The target was a cupin domain-containing protein from Actinomycetota.

Target sequence: MPARNPAVLTDRERSADHSRGDPALERRRKQPTGKGPAEWFTGEVWIDPIIQGEPTAKLSIGAVHFSPGARTAWHSHEGGQTLYVTEGRGVVQSRGEDAVEIRPGDVTYTPDGEEHWHGATREHFMTHLSITEGPPHWGAHVANAQYQESHPR

Starting minibinder sequence: MNEEIKLAAKLFFEFYLMKRKENPGLTAEEMLEKFEEDWKIALRPFGKTSEEDKEEFKRYFKELVKESE

Here is the predicted structure of the unmutated complex.
Amino acid sequence: MPARNPAVLTDRERSADHSRGDPALERRRKQPTGKGPAEWFTGEVWIDPIIQGEPTAKLSIGAVHFSPGARTAWHSHEGGQTLYVTEGRGVVQSRGEDAVEIRPGDVTYTPDGEEHWHGATREHFMTHLSITEGPPHWGAHVANAQYQESHPR
Amino acid sequence: MNEEIKLAAKLFFEFYLMKRKENPGLTAEEMLEKFEEDWKIALRPFGKTSEEDKEEFKRYFKELVKESE
């Protein structure tokens, strides 16, 4: 009795069938915007997932919307993080360096393991794309006093 | 009234309160005119960009301002 499970074999053959891997192109509708959790953000932050790395792609991409005064905690990403500012005015700071204002069209890159934070200025909303390869490592929140001292002139 | 429009208006209202501390005479209409880019950004995550959505946003924002006076 090769009562081996023909359904299992058939399922594996069907799973390898073109019906599961066809088509290659994937169109995704806009996903609901989600609120950034207070564990990792200060103030009002709202996130549009664009693509999630595992298991679908190597990169994770989201659009991150900051209300004035809102920002991330200190964090780093394995594989680094790229920001592309699409609207408003923001600020980014790597640990041990001066804060930098970022505006639409600006690109920032923090290498693997470089701890930083980013957010909107007090004077404007800000949206950026976040492009990452590896997981985040979250640190402490950025206190209001530190945030206010970070604003570029 | 759409809940996402209400949320966006509340986000912009929080910003208005910050600005009102610096300028106590700031009106809702002045706020909407001066910070047009910002209230449009507040609506963008929710995809509410039609003229009807914008008018509903402005109406609710003005109500929040009036209630806060």

Every structure and every effect on binding described here was computed, and none was measured.

The first mutant changed the binder's glutamate 22 to tyrosine and arginine 44 to lysine. Glu22, on helix 1, lay near the like charge of the target's Glu123, while Arg44, on helix 3, rested against the target's Glu87 and formed a salt bridge with it. The mutant came out behind the starting design in the prediction. The binder adopted a different pose, with Tyr22 against the target's Tyr109 and Lys44 lacking a steady partner. Losing the salt bridge may have contributed, but either substitution could have caused the shift.

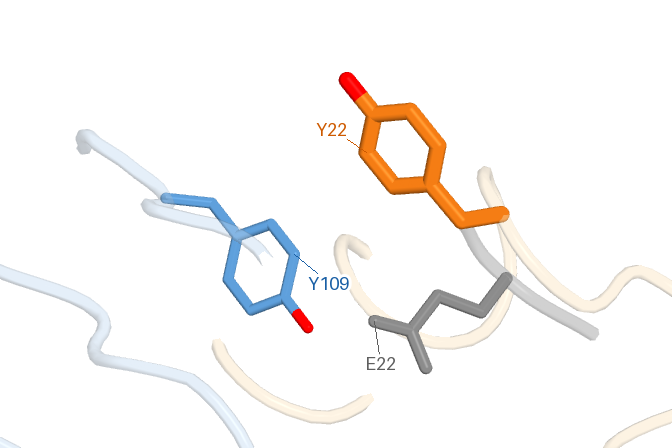
Glutamate 22 to tyrosine near target Tyr109, with the old binder laid onto the new pose, the old side chain gray, the new one orange and the target blue. Throughout, dashed lines are the polar contacts of just the one model drawn; the text counts only contacts that most of the models share.

With the starting design still the current lead, leucine 11 went to phenylalanine and proline 45 to leucine. Leu11, on helix 1, touched the target's Glu44 and Phe125. Pro45, on helix 3, lay against target Thr33 and His65 and made backbone hydrogen bonds to Lys30 and Thr33. The modelled interaction got much weaker. Both new side chains reached the target's Trp46, and binder Glu22 gained a salt bridge with target Arg122, but the backbone bonds disappeared. The binder's Phe46 also lost Trp46 and its Phe15 lost Phe125, so the added bulk may have displaced existing packing.

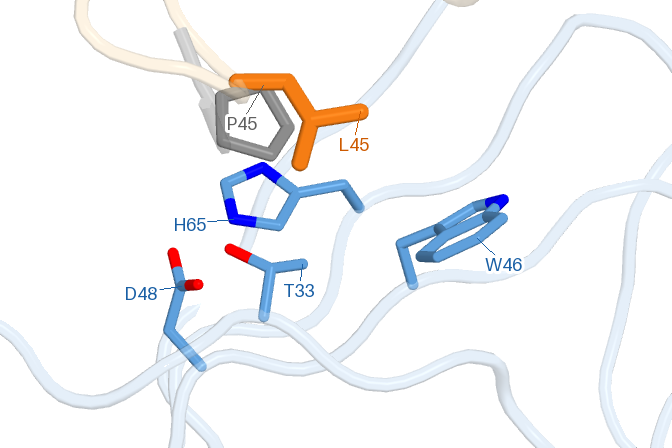
Proline 45 to leucine, with target Thr33, Trp46, Asp48 and His65.

Another mutant combined leucine 11 to glycine with alanine 42 to valine, on helix 3. Both original residues touched the target's Phe125. The predicted effect was strongly negative, and the binder could not be placed reliably. Glycine removes packing and tends to loosen a helix, while branched valine may have crowded the ring of Phe125.

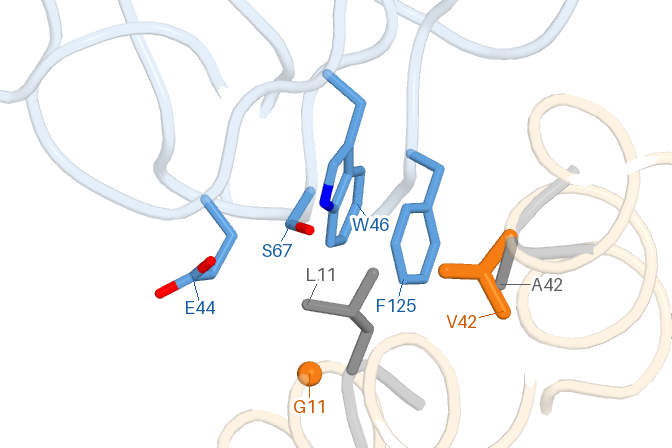
Leucine 11 to glycine and alanine 42 to valine, with target Glu44, Trp46 and Phe125.

Glutamate 22 to lysine was paired with arginine 44 to methionine, changing the residues that faced the target's Glu123 and Glu87, respectively. This mutant fell far behind in the prediction, with no dependable pose. Lysine might have seemed a natural partner for Glu123, but methionine could not replace the salt bridge to Glu87, and the two effects were not separable.

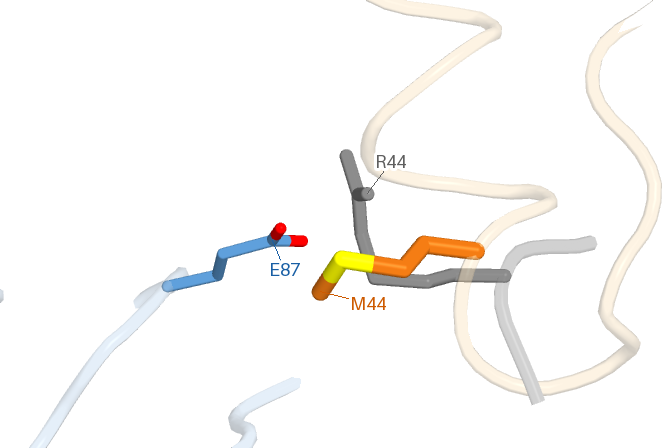
Arginine 44 to methionine near target Glu87, with the mutant laid onto the earlier pose.

Next came glutamate 14 to aspartate, at a helix 1 position that had no consistent contact with the target. The modelled interaction got stronger, and this mutant became the current lead. Asp14 kept the charge on a shorter side chain and made no steady contact either, so the contacts did not explain the gain.

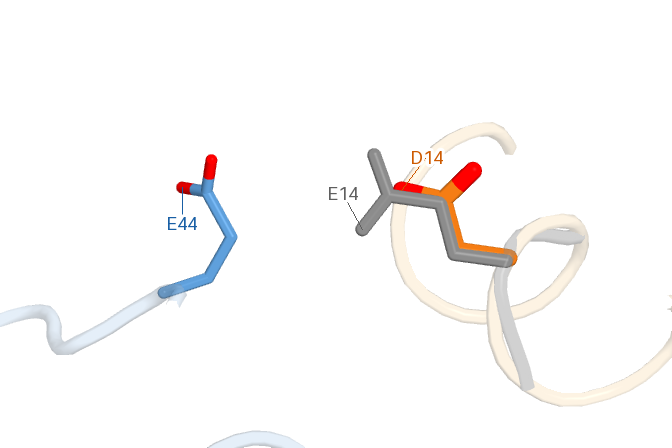
Glutamate 14 to aspartate, with target Glu44.

On that background, isoleucine 41 was changed to tyrosine. Ile41 projected from helix 3 against the target's Glu87 and Phe125. The prediction put the mutant far behind the current lead and gave it no convincing placement. A long aromatic side chain probably did not fit a space that suited compact isoleucine.

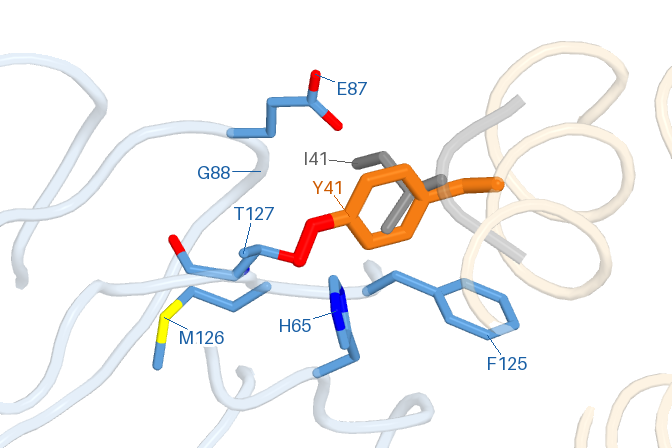
Isoleucine 41 to tyrosine, with target His65, Glu87, Phe125 and Thr127.

Glutamate 22 to tyrosine was then tried alone, removing the negative charge near the target's Glu123. Its predicted effect was large and negative, and the pose became uncertain. Relieving an apparent repulsion therefore did not suffice, and the contacts offered no clear reason why glutamate was preferred.

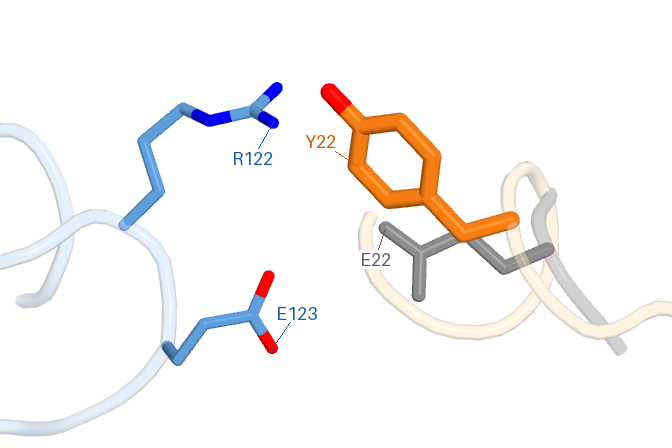
Glutamate 22 to tyrosine, laid onto the earlier pose beside target Arg122 and Glu123.

Two neighbours on helix 3 changed together, proline 45 to leucine and phenylalanine 46 to tyrosine. Pro45 contacted the target's Lys30, Thr33 and His65, and Phe46 leaned on its Thr33 and Trp46. The modelled interaction weakened sharply, leaving no trustworthy pose. The added hydroxyl may have been costly to bury, or leucine may have disturbed the local backbone contacts.

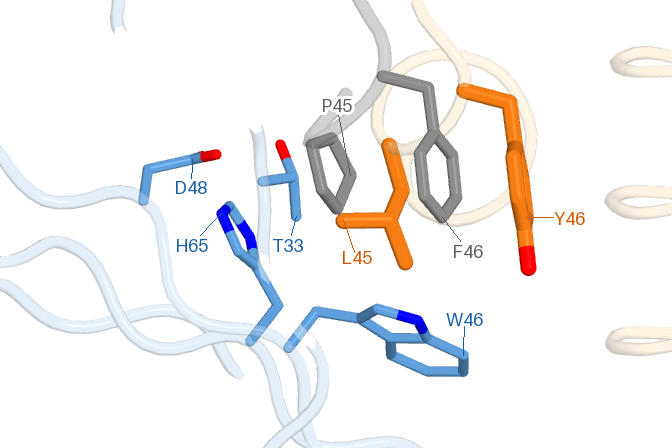
Proline 45 to leucine and phenylalanine 46 to tyrosine, with target Thr33, Trp46 and His65.

On helix 1, leucine 7 to phenylalanine was combined with leucine 11 to phenylalanine. Leu7 touched the target's Trp46, and Leu11 its Glu44 and Phe125. The pair came out far behind in the prediction, without a well-defined complex. Two rings a helical turn apart may have been too bulky to let the helix lie against the target.

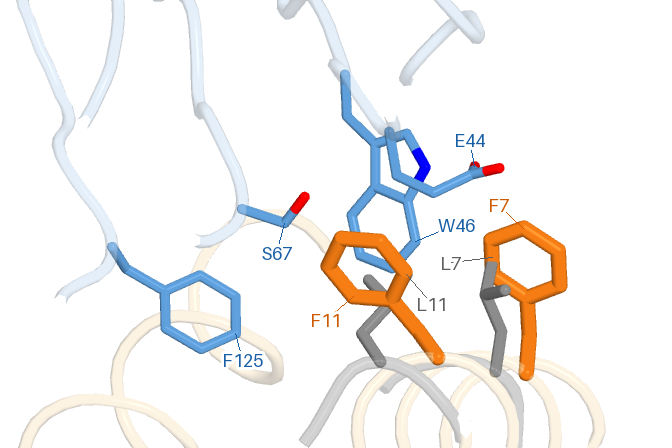
Leucines 7 and 11 to phenylalanine, with target Glu44, Trp46 and Phe125.

Aspartate 38, on helix 3, was changed to glutamate. Asp38 nestled against the target's His124 and Phe125, hydrogen bonding to the histidine and to the backbone of Phe125. The modelled interaction became far weaker. Glu38 still touched Phe125 but made neither hydrogen bond, while binder Phe15 lost Phe125 and binder Pro45 lost its packing against target Thr33. Since the charge was unchanged, the likely cause was reach: one extra methylene carried the carboxylate out of position.

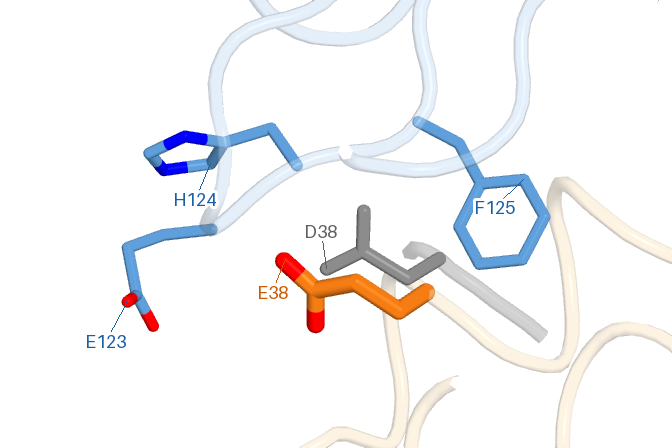
Aspartate 38 to glutamate, with target Glu123, His124 and Phe125.

Glutamate 22 to histidine put a largely neutral polar ring in place of the acid near the target's Glu123. The predicted effect was heavily negative, and no reliable pose emerged. As with tyrosine, the contacts left this unexplained. Glu22 might have benefited from the target's nearby Arg122, or helped stabilize the binder itself.

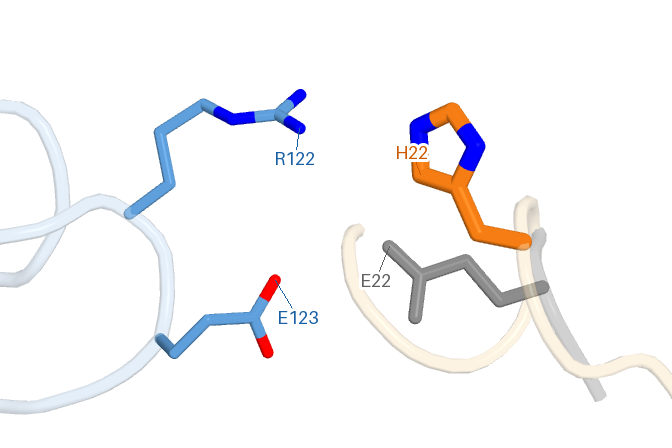
Glutamate 22 to histidine, laid onto the earlier pose beside target Arg122 and Glu123.

Alanine 42 to tryptophan came with proline 45 to leucine. Ala42 sat against the target's Phe125, and Pro45 against its Thr33 and His65. The mutant trailed the current lead by a wide margin in the prediction, and its position on the target was unresolved. Tryptophan plausibly overfilled the space of a methyl group, although Leu45 could also have been responsible.

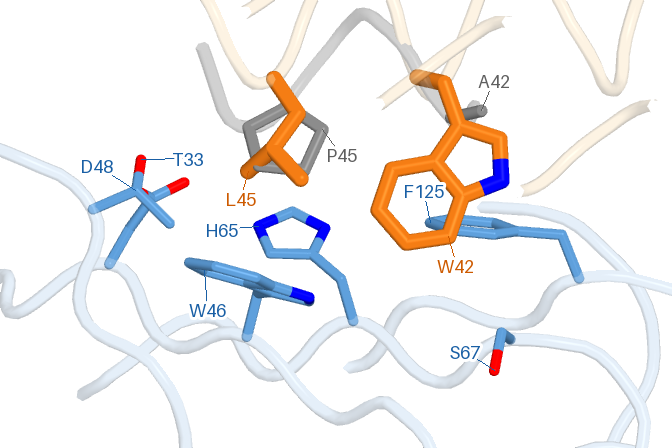
Alanine 42 to tryptophan and proline 45 to leucine, with target Thr33, Trp46, His65 and Phe125.

The next mutant took phenylalanine 35 to asparagine and proline 45 to arginine. Phe35, in a binder loop, only grazed the target's Glu123, while Pro45 engaged its Lys30, Thr33 and His65. The modelled interaction was essentially unchanged, and neither substitution was kept. Asn35 had no steady partner, and Arg45 retained only His65. Elsewhere in the binder, Phe15 lost target Phe125, Glu22 was no longer close to Glu123, and Asp14 approached target Glu44. Proline thus appeared replaceable, at least in this combination.

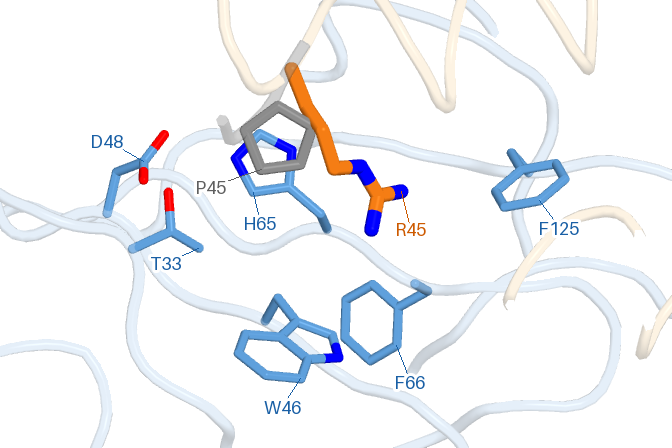
Proline 45 to arginine, with target Thr33, Trp46, Asp48 and His65.

Phenylalanine 12 to isoleucine altered a helix 1 residue that just brushed the target's Phe125. The mutant came out far behind in the prediction. Ile12 actually packed against Phe125, but binder Phe46 lost its contact with target Thr33. The original ring may have mattered more for holding the binder's helices in register than for touching the target.

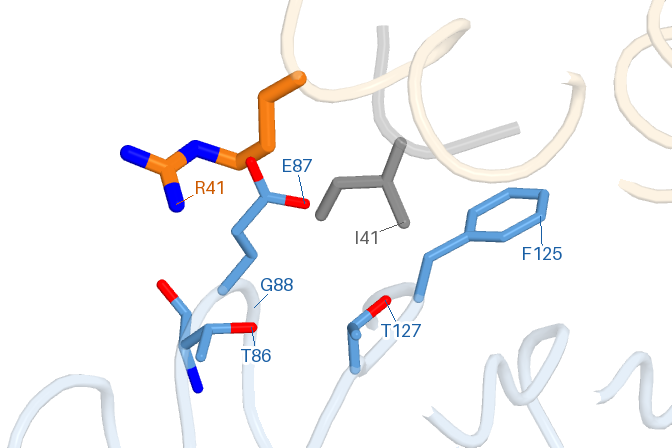
Phenylalanine 12 to isoleucine, with target Phe125.

Leucine 11 to alanine was combined with proline 45 to isoleucine. Leu11 lay against the target's Glu44 and Phe125, and Pro45 contacted its Lys30, Thr33 and His65. The predicted effect was positive, and both substitutions joined Asp14 in the current lead. Ala11 kept only Phe125, whereas Ile45 packed against target Trp46, His65 and Phe125 and retained the backbone hydrogen bond to Thr33. Binder Phe15 lost Phe125. Trimming one side chain may have made room for the other to spread across the aromatic surface, though neither substitution was tested alone.

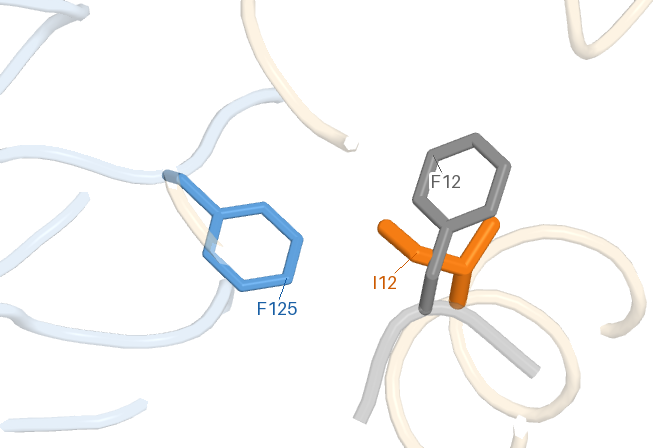

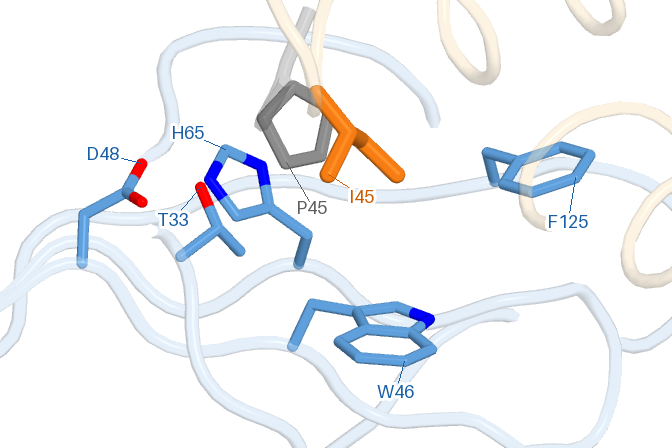

Proline 45 to isoleucine, with target Thr33, Trp46, His65 and Phe125.

From there, phenylalanine 12 went to methionine and phenylalanine 15 to isoleucine, both on helix 1. Phe12 skimmed the target's Phe125, and Phe15 covered its Pro68 and Glu123. A much weaker modelled interaction resulted. Met12 remained in marginal contact, and Ile15 kept Pro68 but lost Glu123, against which binder Lys19 now packed. Reduced coverage of the target's loops could have contributed, as could losing the ring at position 12 again.

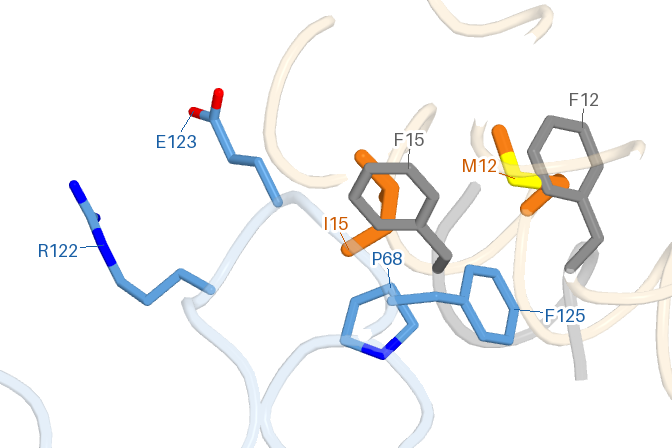
Phenylalanine 15 to isoleucine and phenylalanine 12 to methionine, with target Pro68, Glu123 and Phe125.

Phenylalanine 35 to tyrosine was paired with tyrosine 60 to valine. Phe35 made only glancing contact with the target's Glu123, and Tyr60, on helix 4, had no steady target contact. This mutant came out ahead in the prediction and became the current lead. Tyr35 hydrogen bonded to Glu123, Val60 stayed off the interface, and binder Ile45 lost its backbone bond to target Thr33. The new hydroxyl was the likelier source of the gain, but an indirect effect of Val60 could not be excluded.

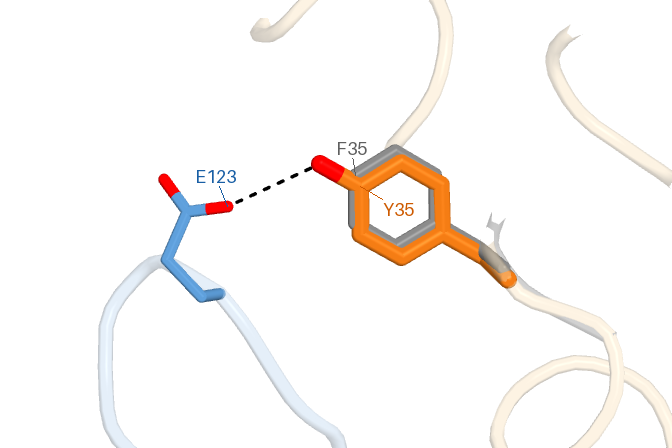
Phenylalanine 35 to tyrosine, with target Glu123.

Isoleucine 41 to tyrosine was tried together with arginine 44 to glutamate. Ile41 touched the target's Glu87 and Phe125, and Arg44 formed the salt bridge to Glu87. The predicted effect was severely negative, with no credible pose. Tyrosine had already been unfavorable here alone, and turning a salt bridge into a pair of like charges probably added to the cost.

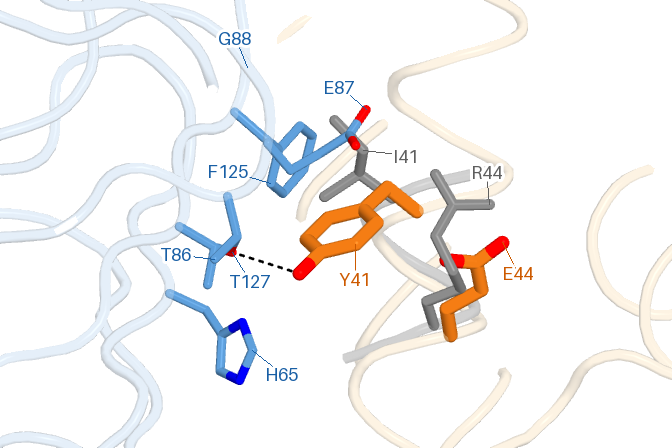
Isoleucine 41 to tyrosine and arginine 44 to glutamate, with target His65, Glu87 and Phe125.

The best design overall came out far ahead of the start in the prediction, with a confidently modelled interface. It carried glutamate 14 to aspartate, leucine 11 to alanine, proline 45 to isoleucine, phenylalanine 35 to tyrosine and tyrosine 60 to valine.

Final sequence: MNEEIKLAAKAFFDFYLMKRKENPGLTAEEMLEKYEEDWKIALRIFGKTSEEDKEEFKRVFKELVKESE

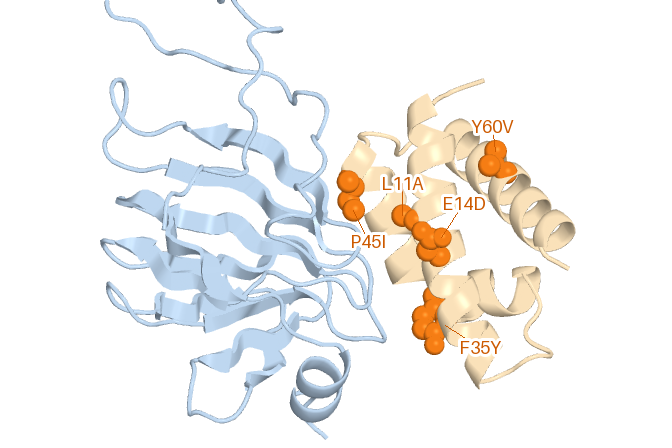
The whole final complex, with the target pale blue, the binder pale orange and the side chains that differ from the start as orange spheres.

The predictions favored a binder that surrounded the target's Phe125 with small or compact nonpolar side chains: Ala11, Ile41, Ala42 and Ile45. The binder's Ile45 and Phe46 extended that surface over target Trp46, His65 and Thr33, while its Phe15 covered Pro68 and Glu123. Around this core, the preferred polar contacts ran from a short Asp38 to the target's His124 and Phe125 backbone, from Arg44 to target Glu87, and from Lys19 and Tyr35 to target Glu123.

The predictions disfavored lengthening the binder's Asp38, placing tyrosine at position 41, and replacing Phe12 or Glu22, however dispensable their contacts looked. Mutants with large rings at positions 7, 11 or 42, glycine at 11, leucine at 45 or a replacement for Arg44 also fell behind, although those substitutions were seen only in pairs. On the whole, the modelled target preferred snug packing and well-placed hydrogen bonds to added bulk.